Replacements at a helical binder interface on a Spy/CpxP family chaperone

An arginine, positively charged and able to reach far, stands out in the site studied here, because its surroundings are rich in methionine and tyrosine. The site belongs to a Spy/CpxP family protein refolding chaperone from an unclassified Cupriavidus, and is built mainly from helices, with a few loop residues at its edge. A binder must therefore satisfy both greasy surface and scattered charge. The binder was a 67-residue miniprotein with two main helices, called helix 1 and helix 2 below. All structures and outcomes were computed, not measured: the effect of each replacement was judged from how a structure prediction model rated the modelled interface.

Target sequence: MGPDMMGGGMGPGMMGGYGEGHGMGMGAQHWARIPGMNLSDEQRAKINRIADDTRKAHCTTVGAMMDQQARLRDLYGAQKPDEAAIDDTYKTIGKLRSQMYDSTVDAHKRMEAVLTKEQQDVLHRYWR
Starting binder sequence: DDDDDDDDESSLERLFKKVLKVVNKLWDELYDAFDDGDDDDEDEIFELLLKIEKAQKTLAAIVKARS

Folding the sequences together gives this model.
């Protein structure tokens, strides 16, 4: 992914493009951009608290991934490669990444629960 | 004449070291993204995770080719 490609990506904060339409970011500003959402200040604060808590949990999970990467460094540096240990470490990193995806989905569900029924209907029509 | 050194470091070893440095730098960037606390960090975080995954697959392929 070199700098010789100008297109293909959106700017930061425009889209959270991880997969099939779950491209919404975590903070309240991303929800407020949906036409007709009209978030109250209290709703914004609640959504941002959920986002902050989720970010803290993700930071801990990334730390665990970095510990696994240090293990890979040591395994790659060994004179004899231990393929089983390398594969296990890579699988652990993958599981930790999947936990972050699941946590993001859960955070979005909790944020949706902050919305009124009318706002949830707006959201459903927007994601159609 | 003075360039006749026995530099036997394989091109795979040089590539491994280079990609490993990239992986380590990407992890540092990811940690910094968390530390900044920006609302848009989620997109950056998952983009960095994808870059790390691709680089890790390259490291794994180099290790298999070295063995």
């Amino acid at each position: 992914m070199g700098p010789d490609m100008m297109g293909g990506g959106m700017g930061p904060g425009m889209m959270g493009g991880y997969g099939e339409g779950h491209g919404m970011g975590m903070g309240a500003q991303h929800w407020a951009r949906i036409p007709g959402m009209n978030l109250s200040d209290e709703q914004r604060a609640k959504i941002n608290r959920i986002a902050d808590d989720t970010r803290k949990a993700h930071c801990t999970t990334v730390g665990a991934m970095m510990d696994q990467q240090a293990r890979l460094r040591d395994l790659y540096g060994a004179q004899k490669p231990d393929e089983a240990a390398i594969d296990d470490t890579y699988k652990t990193i993958g599981k930790l990444r999947s936990q972050m995806y699941d946590s993001t989905v859960d955070a979005h569900k909790r944020m949706e629960a902050v919305l009124t029924k009318e706002q949830q209907d707006v959201l459903h029509r927007y994601w159609r | 004449d003075d360039d006749d050194d026995d530099d036997d470091e394989s091109s795979l070893e040089r590539l491994f070291k280079k990609v490993l440095k990239v992986v380590n730098k990407l992890w540092d960037e990811l940690y910094d993204a968390f530390d900044d606390g920006d609302d848009d960090d989620e997109d950056e975080i998952f983009e960095l995770l994808l870059k790390i995954e691709k680089a890790q697959k390259t490291l794994a392929a180099i290790v298999k080719a070295r063995s």

The starting binder had no reliably predicted placement on the target, so its contacts could not be described. It served as the first current lead.

1. The first mutant carried E53P and K57Y, both in helix 2 of the binder. What Glu53 and Lys57 touched beforehand was unknown. Together the replacements were predicted to hurt binding, and the lead was kept. The new Pro53 and Tyr57 had no trustworthy contacts either, so the interface offers no explanation, although proline is generally a poor fit inside a helix.

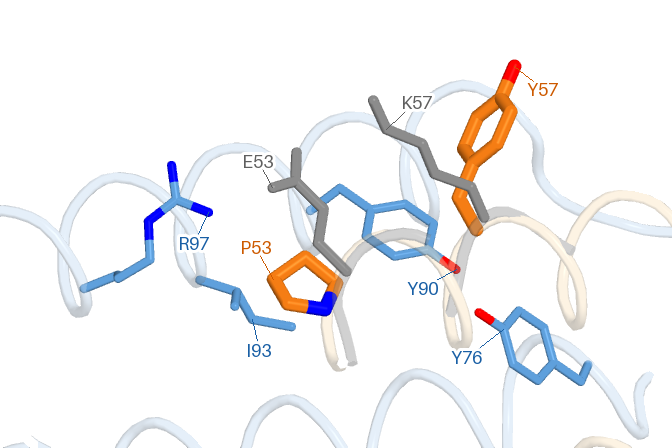
E53P and K57Y, with the old binder laid onto the new pose; old side chains are gray, new ones orange, and target residues Tyr76, Tyr90, Ile93 and Arg97 blue. These views use one predicted model apiece and draw its polar contacts as dashes; only those that persist from model to model count as bonds in the text.

2. The next mutant carried V63H alone, late in binder helix 2. Val63 had no dependable contacts to report. The likely effect of V63H was that predicted binding became much stronger, and this mutant became the current lead. His63 lay against target Tyr76, Pro81 and Ile86 and hydrogen-bonded to target Glu83. A plausible reason is that histidine offers both a flat ring and polar nitrogens, whereas valine cannot make a side-chain hydrogen bond.

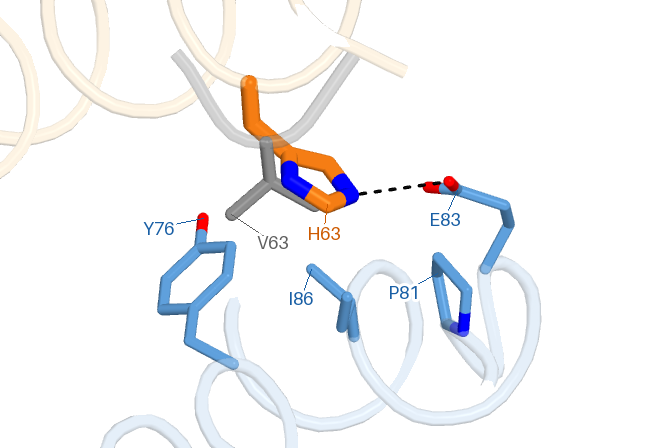
V63H beside target residues Tyr76, Pro81, Glu83 and Ile86.

3. I45M was tried alone in helix 2, where binder Ile45 had only grazed target Met100. It yielded a binder that, compared with the current lead, was expected to grip the target about as firmly, and it was not carried forward. Met45 settled against target His58 as well as Met100. The longer side chain probably reached further, but the added contact brought no clear predicted gain.

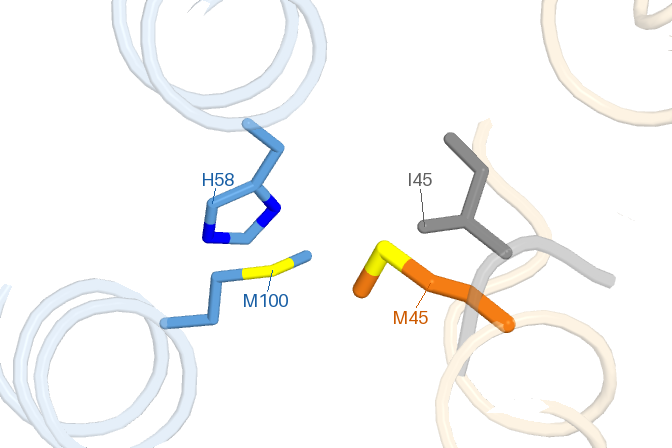
I45M beside target residues His58 and Met100.

4. This mutant combined G37L, in the loop between the helices, with D41L, near the start of helix 2. Gly37 had brushed target Arg55, and Asp41 had no lasting contact. For the double mutant, the predicted strength of binding shrank drastically, and the lead stayed. Neither leucine had a reliable placement. The modest earlier contacts do not explain so large a loss, nor can it be assigned to one replacement.

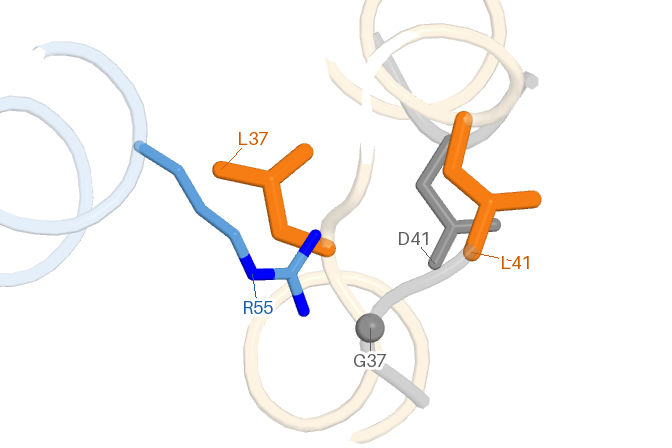
G37L and D41L laid onto the earlier design's pose, with target residue Arg55.

5. E47A and E53D came together in helix 2. Glu47 had shared a backbone-to-backbone hydrogen bond with target Tyr18, while Glu53 had rested on target Arg97. Should the binder have carried both, its predicted affinity would have fallen, so they were dropped. Ala47 lost its lasting contact; Asp53 stayed against Arg97 and formed a salt bridge with it. That charge pairing apparently did not compensate for what was lost, though the blame cannot be divided.

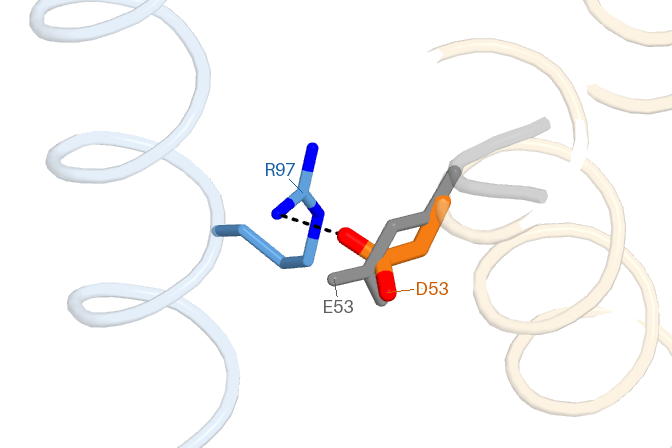
E53D beside target residue Arg97.

6. V23A, in helix 1, was paired with D39P, at the start of helix 2. Val23 had leaned on target Gln69, and Asp39 had lightly met target His30. The pair was predicted to hurt binding badly, and the lead was unchanged. No dependable contacts remained for either residue. Alanine offers less nonpolar surface than valine, which may have contributed, but the proline's share is unknown.

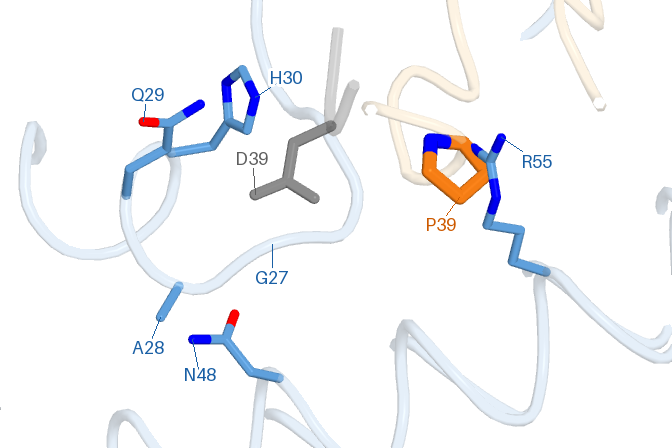
D39P laid onto the earlier design's pose, with target residues Gly27, Ala28, Gln29, His30, Asn48 and Arg55.

7. L49F and E53D were introduced together in helix 2. Leu49 had nestled against target Met65 and Met100, and Glu53 against target Arg97. The likely effect of the pair was that predicted binding became far weaker; neither was kept. The contacts of Phe49 and Asp53 could not be placed with confidence. Phenylalanine's greater bulk may have suited the space between the methionines poorly, but E53D was also present.

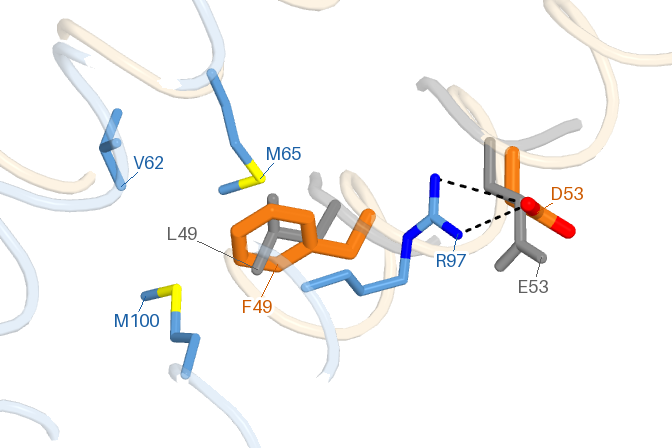
L49F and E53D, with target residues Val62, Met65, Arg97 and Met100.

8. V23N and F34Q both altered helix 1. Val23 had leaned on target Gln69. Phe34 had lain across target His58, Cys59 and Val62, while its backbone hydrogen-bonded to target Arg55. The pair yielded a binder that, compared with the current lead, was expected to grip the target far less firmly, and it was rejected. Neither new residue had a reliable placement. Putting polar side chains where nonpolar ones had been is a likely cause, without separating the two.

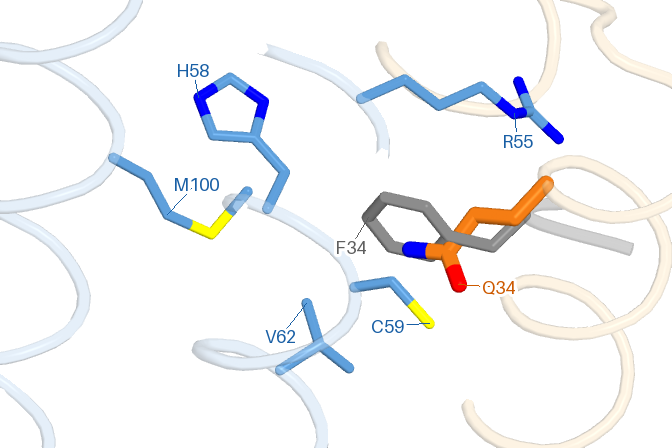
F34Q laid onto the earlier design's pose, with target residues Arg55, His58, Cys59, Val62 and Met100.

9. L50D and A60Q were combined in helix 2. Leu50 had only skimmed target Gly19, and Ala60 had sat against target Tyr90. For this mutant, the predicted strength of binding grew, and both replacements entered the current lead. Asp50 made no lasting contact at this stage, while Gln60 still covered Tyr90. The contact pattern hardly changed, so it does not show which replacement helped.

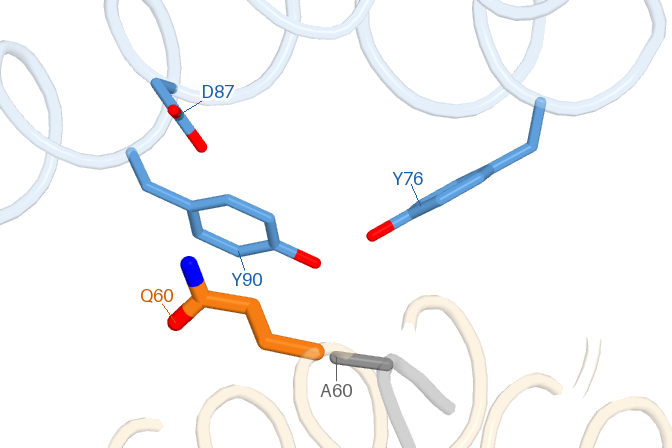
A60Q beside target residues Tyr76, Asp87 and Tyr90.

10. V23H, in helix 1, was joined by R66A, near the end of helix 2. Val23 now touched target Gln69 only lightly, and Arg66 did the same with target Tyr76. Should the binder have carried both, its predicted affinity would have fallen steeply, so the lead held. Neither His23 nor Ala66 had a dependable placement. Loss of valine's compact nonpolar side chain may have mattered, but R66A also removed a positive charge.

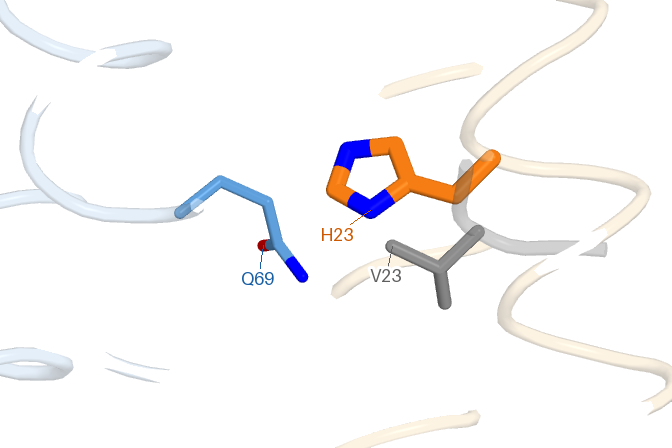
V23H laid onto the earlier design's pose, with target residue Gln69.

11. F16Y, in helix 1, accompanied D39N, in helix 2. Phe16 had rested on target Tyr76, and Asp39 on target Gln29. The pair was predicted to hurt binding severely and was set aside. Tyr16 kept its Tyr76 contact, Asn39 kept none, and the whole pose shifted. Loss of the negative charge at position 39 is one possible reason, though the added hydroxyl at 16 cannot be excluded.

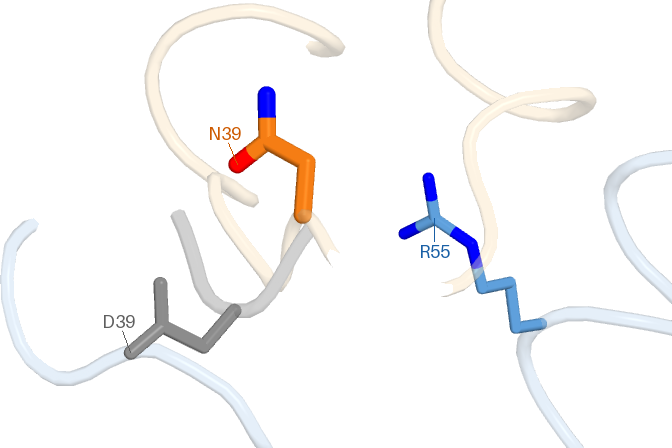
D39N, with the old binder laid onto the new pose and target residue Arg55.

12. L30V, in helix 1, was tried with D40E, in helix 2. Leu30 had covered target Val62, and Asp40 had hydrogen-bonded to target His30. The likely effect of the pair was that predicted binding became neither clearly stronger nor clearly weaker; the lead stayed. Val30 still met Val62, but Glu40 lost its lasting contact and the pose shifted. The hydrogen bond at position 40 was perhaps dispensable.

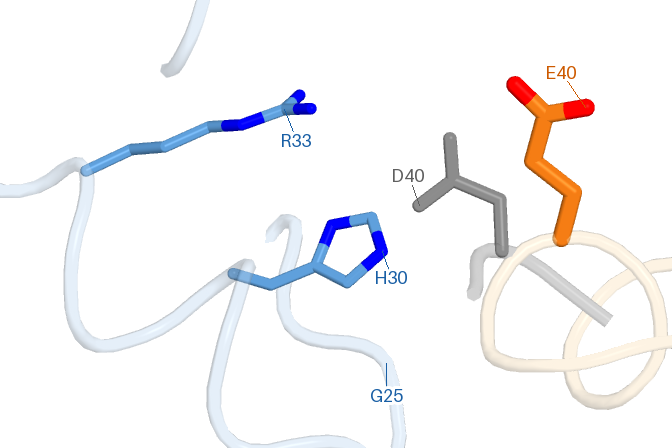
D40E beside target residues Gly25, His30 and Arg33.

13. D40E returned, now with Q56V, also in helix 2. Asp40 had hydrogen-bonded to target His30; Gln56 had done so to target Gln69 while resting on target Tyr90. The pair yielded a binder expected to grip the target far less firmly than the current lead, and it was discarded. Neither new residue had a trustworthy placement. Because D40E had been tolerated beside L30V, suspicion falls on Q56V, whose valine side chain cannot hydrogen-bond.

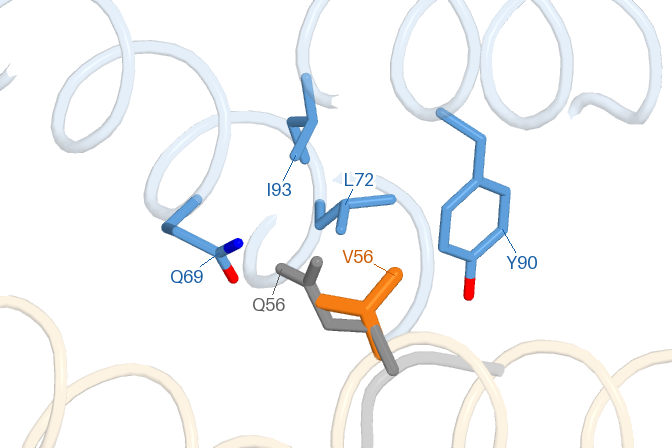
Q56V, with target residues Gln69, Leu72, Tyr90 and Ile93.

14. N24S and F34V were combined in helix 1. Asn24 had grazed target Gln69, and Phe34 had lain against target His58, Cys59 and Val62. For this mutant, the predicted strength of binding grew, and both replacements joined the current lead. Ser24 had no lasting contact. Val34 kept His58 and Cys59, while binder Tyr31 now covered Val62 and binder Val23 sat more fully on Gln69. The smaller valine may have made room for Tyr31.

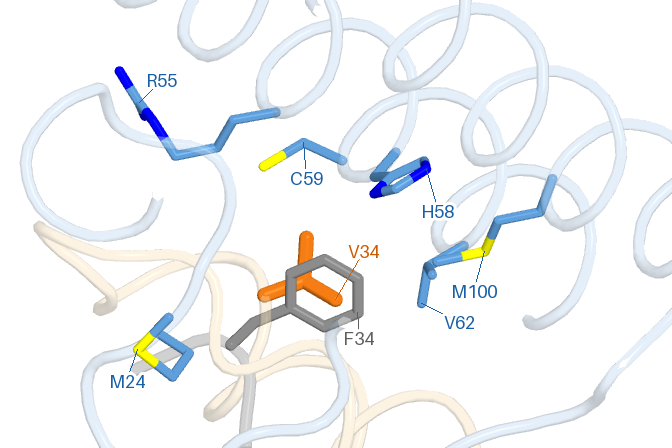
F34V, with target residues Met24, Arg55, His58, Cys59, Val62 and Met100.

15. V34F and Q60A restored two earlier residues, in helices 1 and 2. Val34 had met target His58 and Cys59, and Gln60 target Tyr90. Should the binder have carried both, its predicted affinity would have fallen, so the lead remained. Phe34 regained Val62, touched Arg55 and hydrogen-bonded to it through its backbone; Ala60 still met Tyr90. Tyr31, however, lost Val62, perhaps displaced by the bulkier ring.

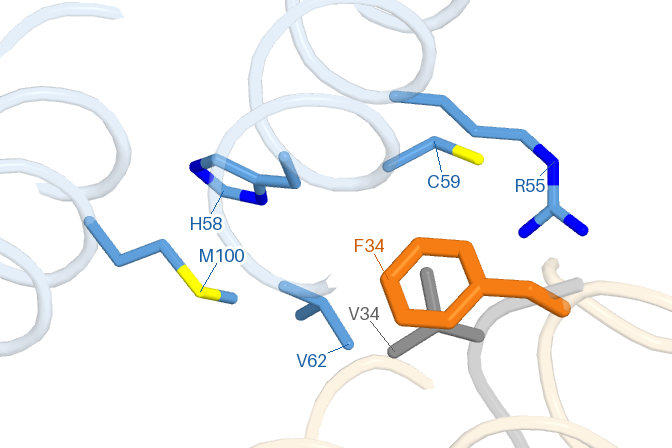
V34F, with target residues Arg55, His58, Cys59, Val62 and Met100.

16. D43E and R66K were both in helix 2. Asp43 had skimmed target Tyr18, and Arg66 target Tyr76. The pair seemed not to matter for predicted binding, and it was not carried forward. Glu43 lay against target Gly23, whereas Lys66 had no lasting contact. Both replacements preserved charge, which may be why so little changed.

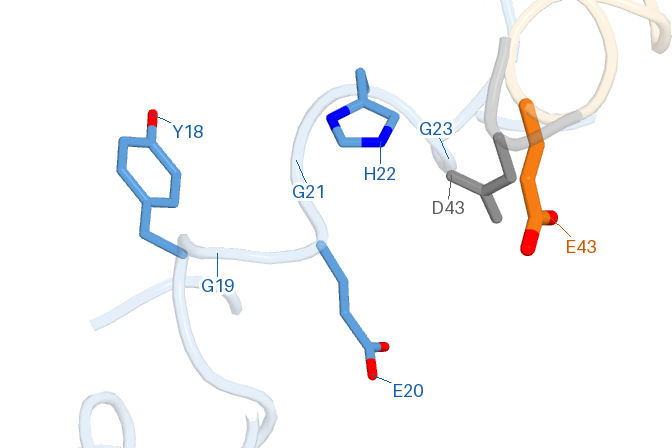
D43E, with target residues Tyr18, Gly19, Glu20, Gly21, His22 and Gly23.

17. W27F, in helix 1, was paired with Q56H, in helix 2. Trp27 had covered target Met65, Met66 and Gln69 and hydrogen-bonded to Gln69; Gln56 had also hydrogen-bonded to Gln69 while resting on target Tyr90. The likely effect of the pair was that predicted binding became stronger, and it became the current lead. Phe27 kept all three neighbors without the hydrogen bond. His56 kept its own and added target Ile93 to Tyr90, perhaps because its ring offers more aromatic surface.

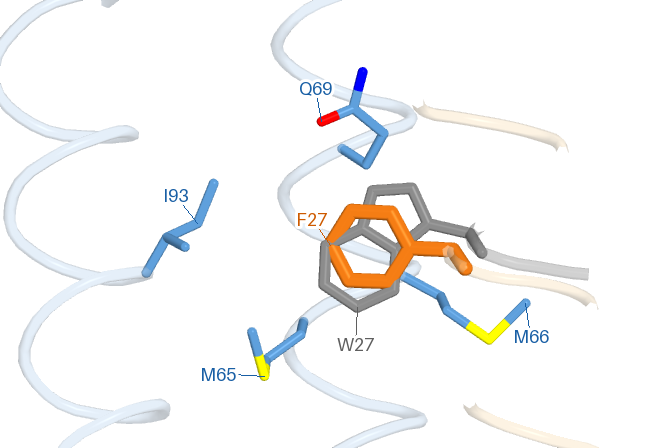
W27F, with target residues Met65, Met66, Gln69 and Ile93.

This last mutant was the best overall, predicted to bind far better than the starting design. It carried V63H, L50D, A60Q, N24S, F34V, W27F and Q56H.

Final binder sequence: DDDDDDDDESSLERLFKKVLKVVSKLFDELYDAVDDGDDDDEDEIFELLDKIEKAHKTLQAIHKARS

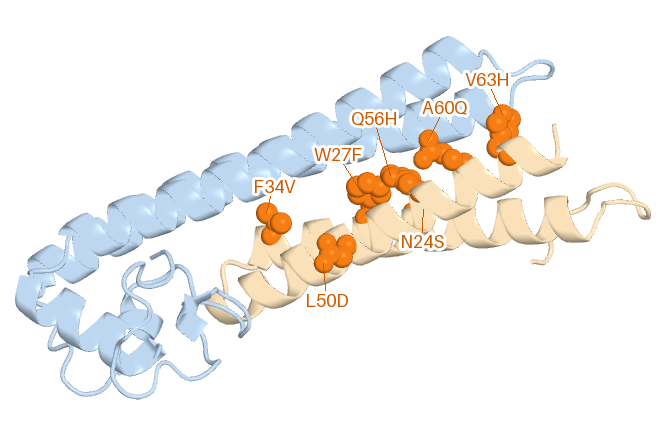
The whole final complex, with the target pale blue, the binder pale orange, and side chains that differ from the start shown as orange spheres.

The predictions favor a binder that lays a nonpolar face of helix 1 along the target and lines helix 2 with mixed chemistry. In helix 1, Phe16, Val23, Phe27, Leu30, Tyr31 and Val34 covered target residues from Tyr76 to His58. Position 23 seems to want valine: alanine, asparagine and histidine all accompanied large predicted losses, though never alone. Position 34 appears to favor a modest nonpolar side chain over phenylalanine or glutamine, again with partners present.

In helix 2, Phe46 and Leu49 served the methionine-rich surface, and Asp50 and Glu53 both paired with target Arg97 in the final model. Keeping Glu53 looks prudent, since neither proline nor aspartate came with a gain. Position 56 favors a side chain that can hydrogen-bond to target Gln69, and position 60 tentatively favors glutamine over alanine. The clearest lesson is His63, tested alone, which met Tyr76 and Glu83. The predictions advise against changing Asp39 or adding leucines at 37 and 41 together, and they caution that extra contacts, as with Met45, need not mean stronger binding.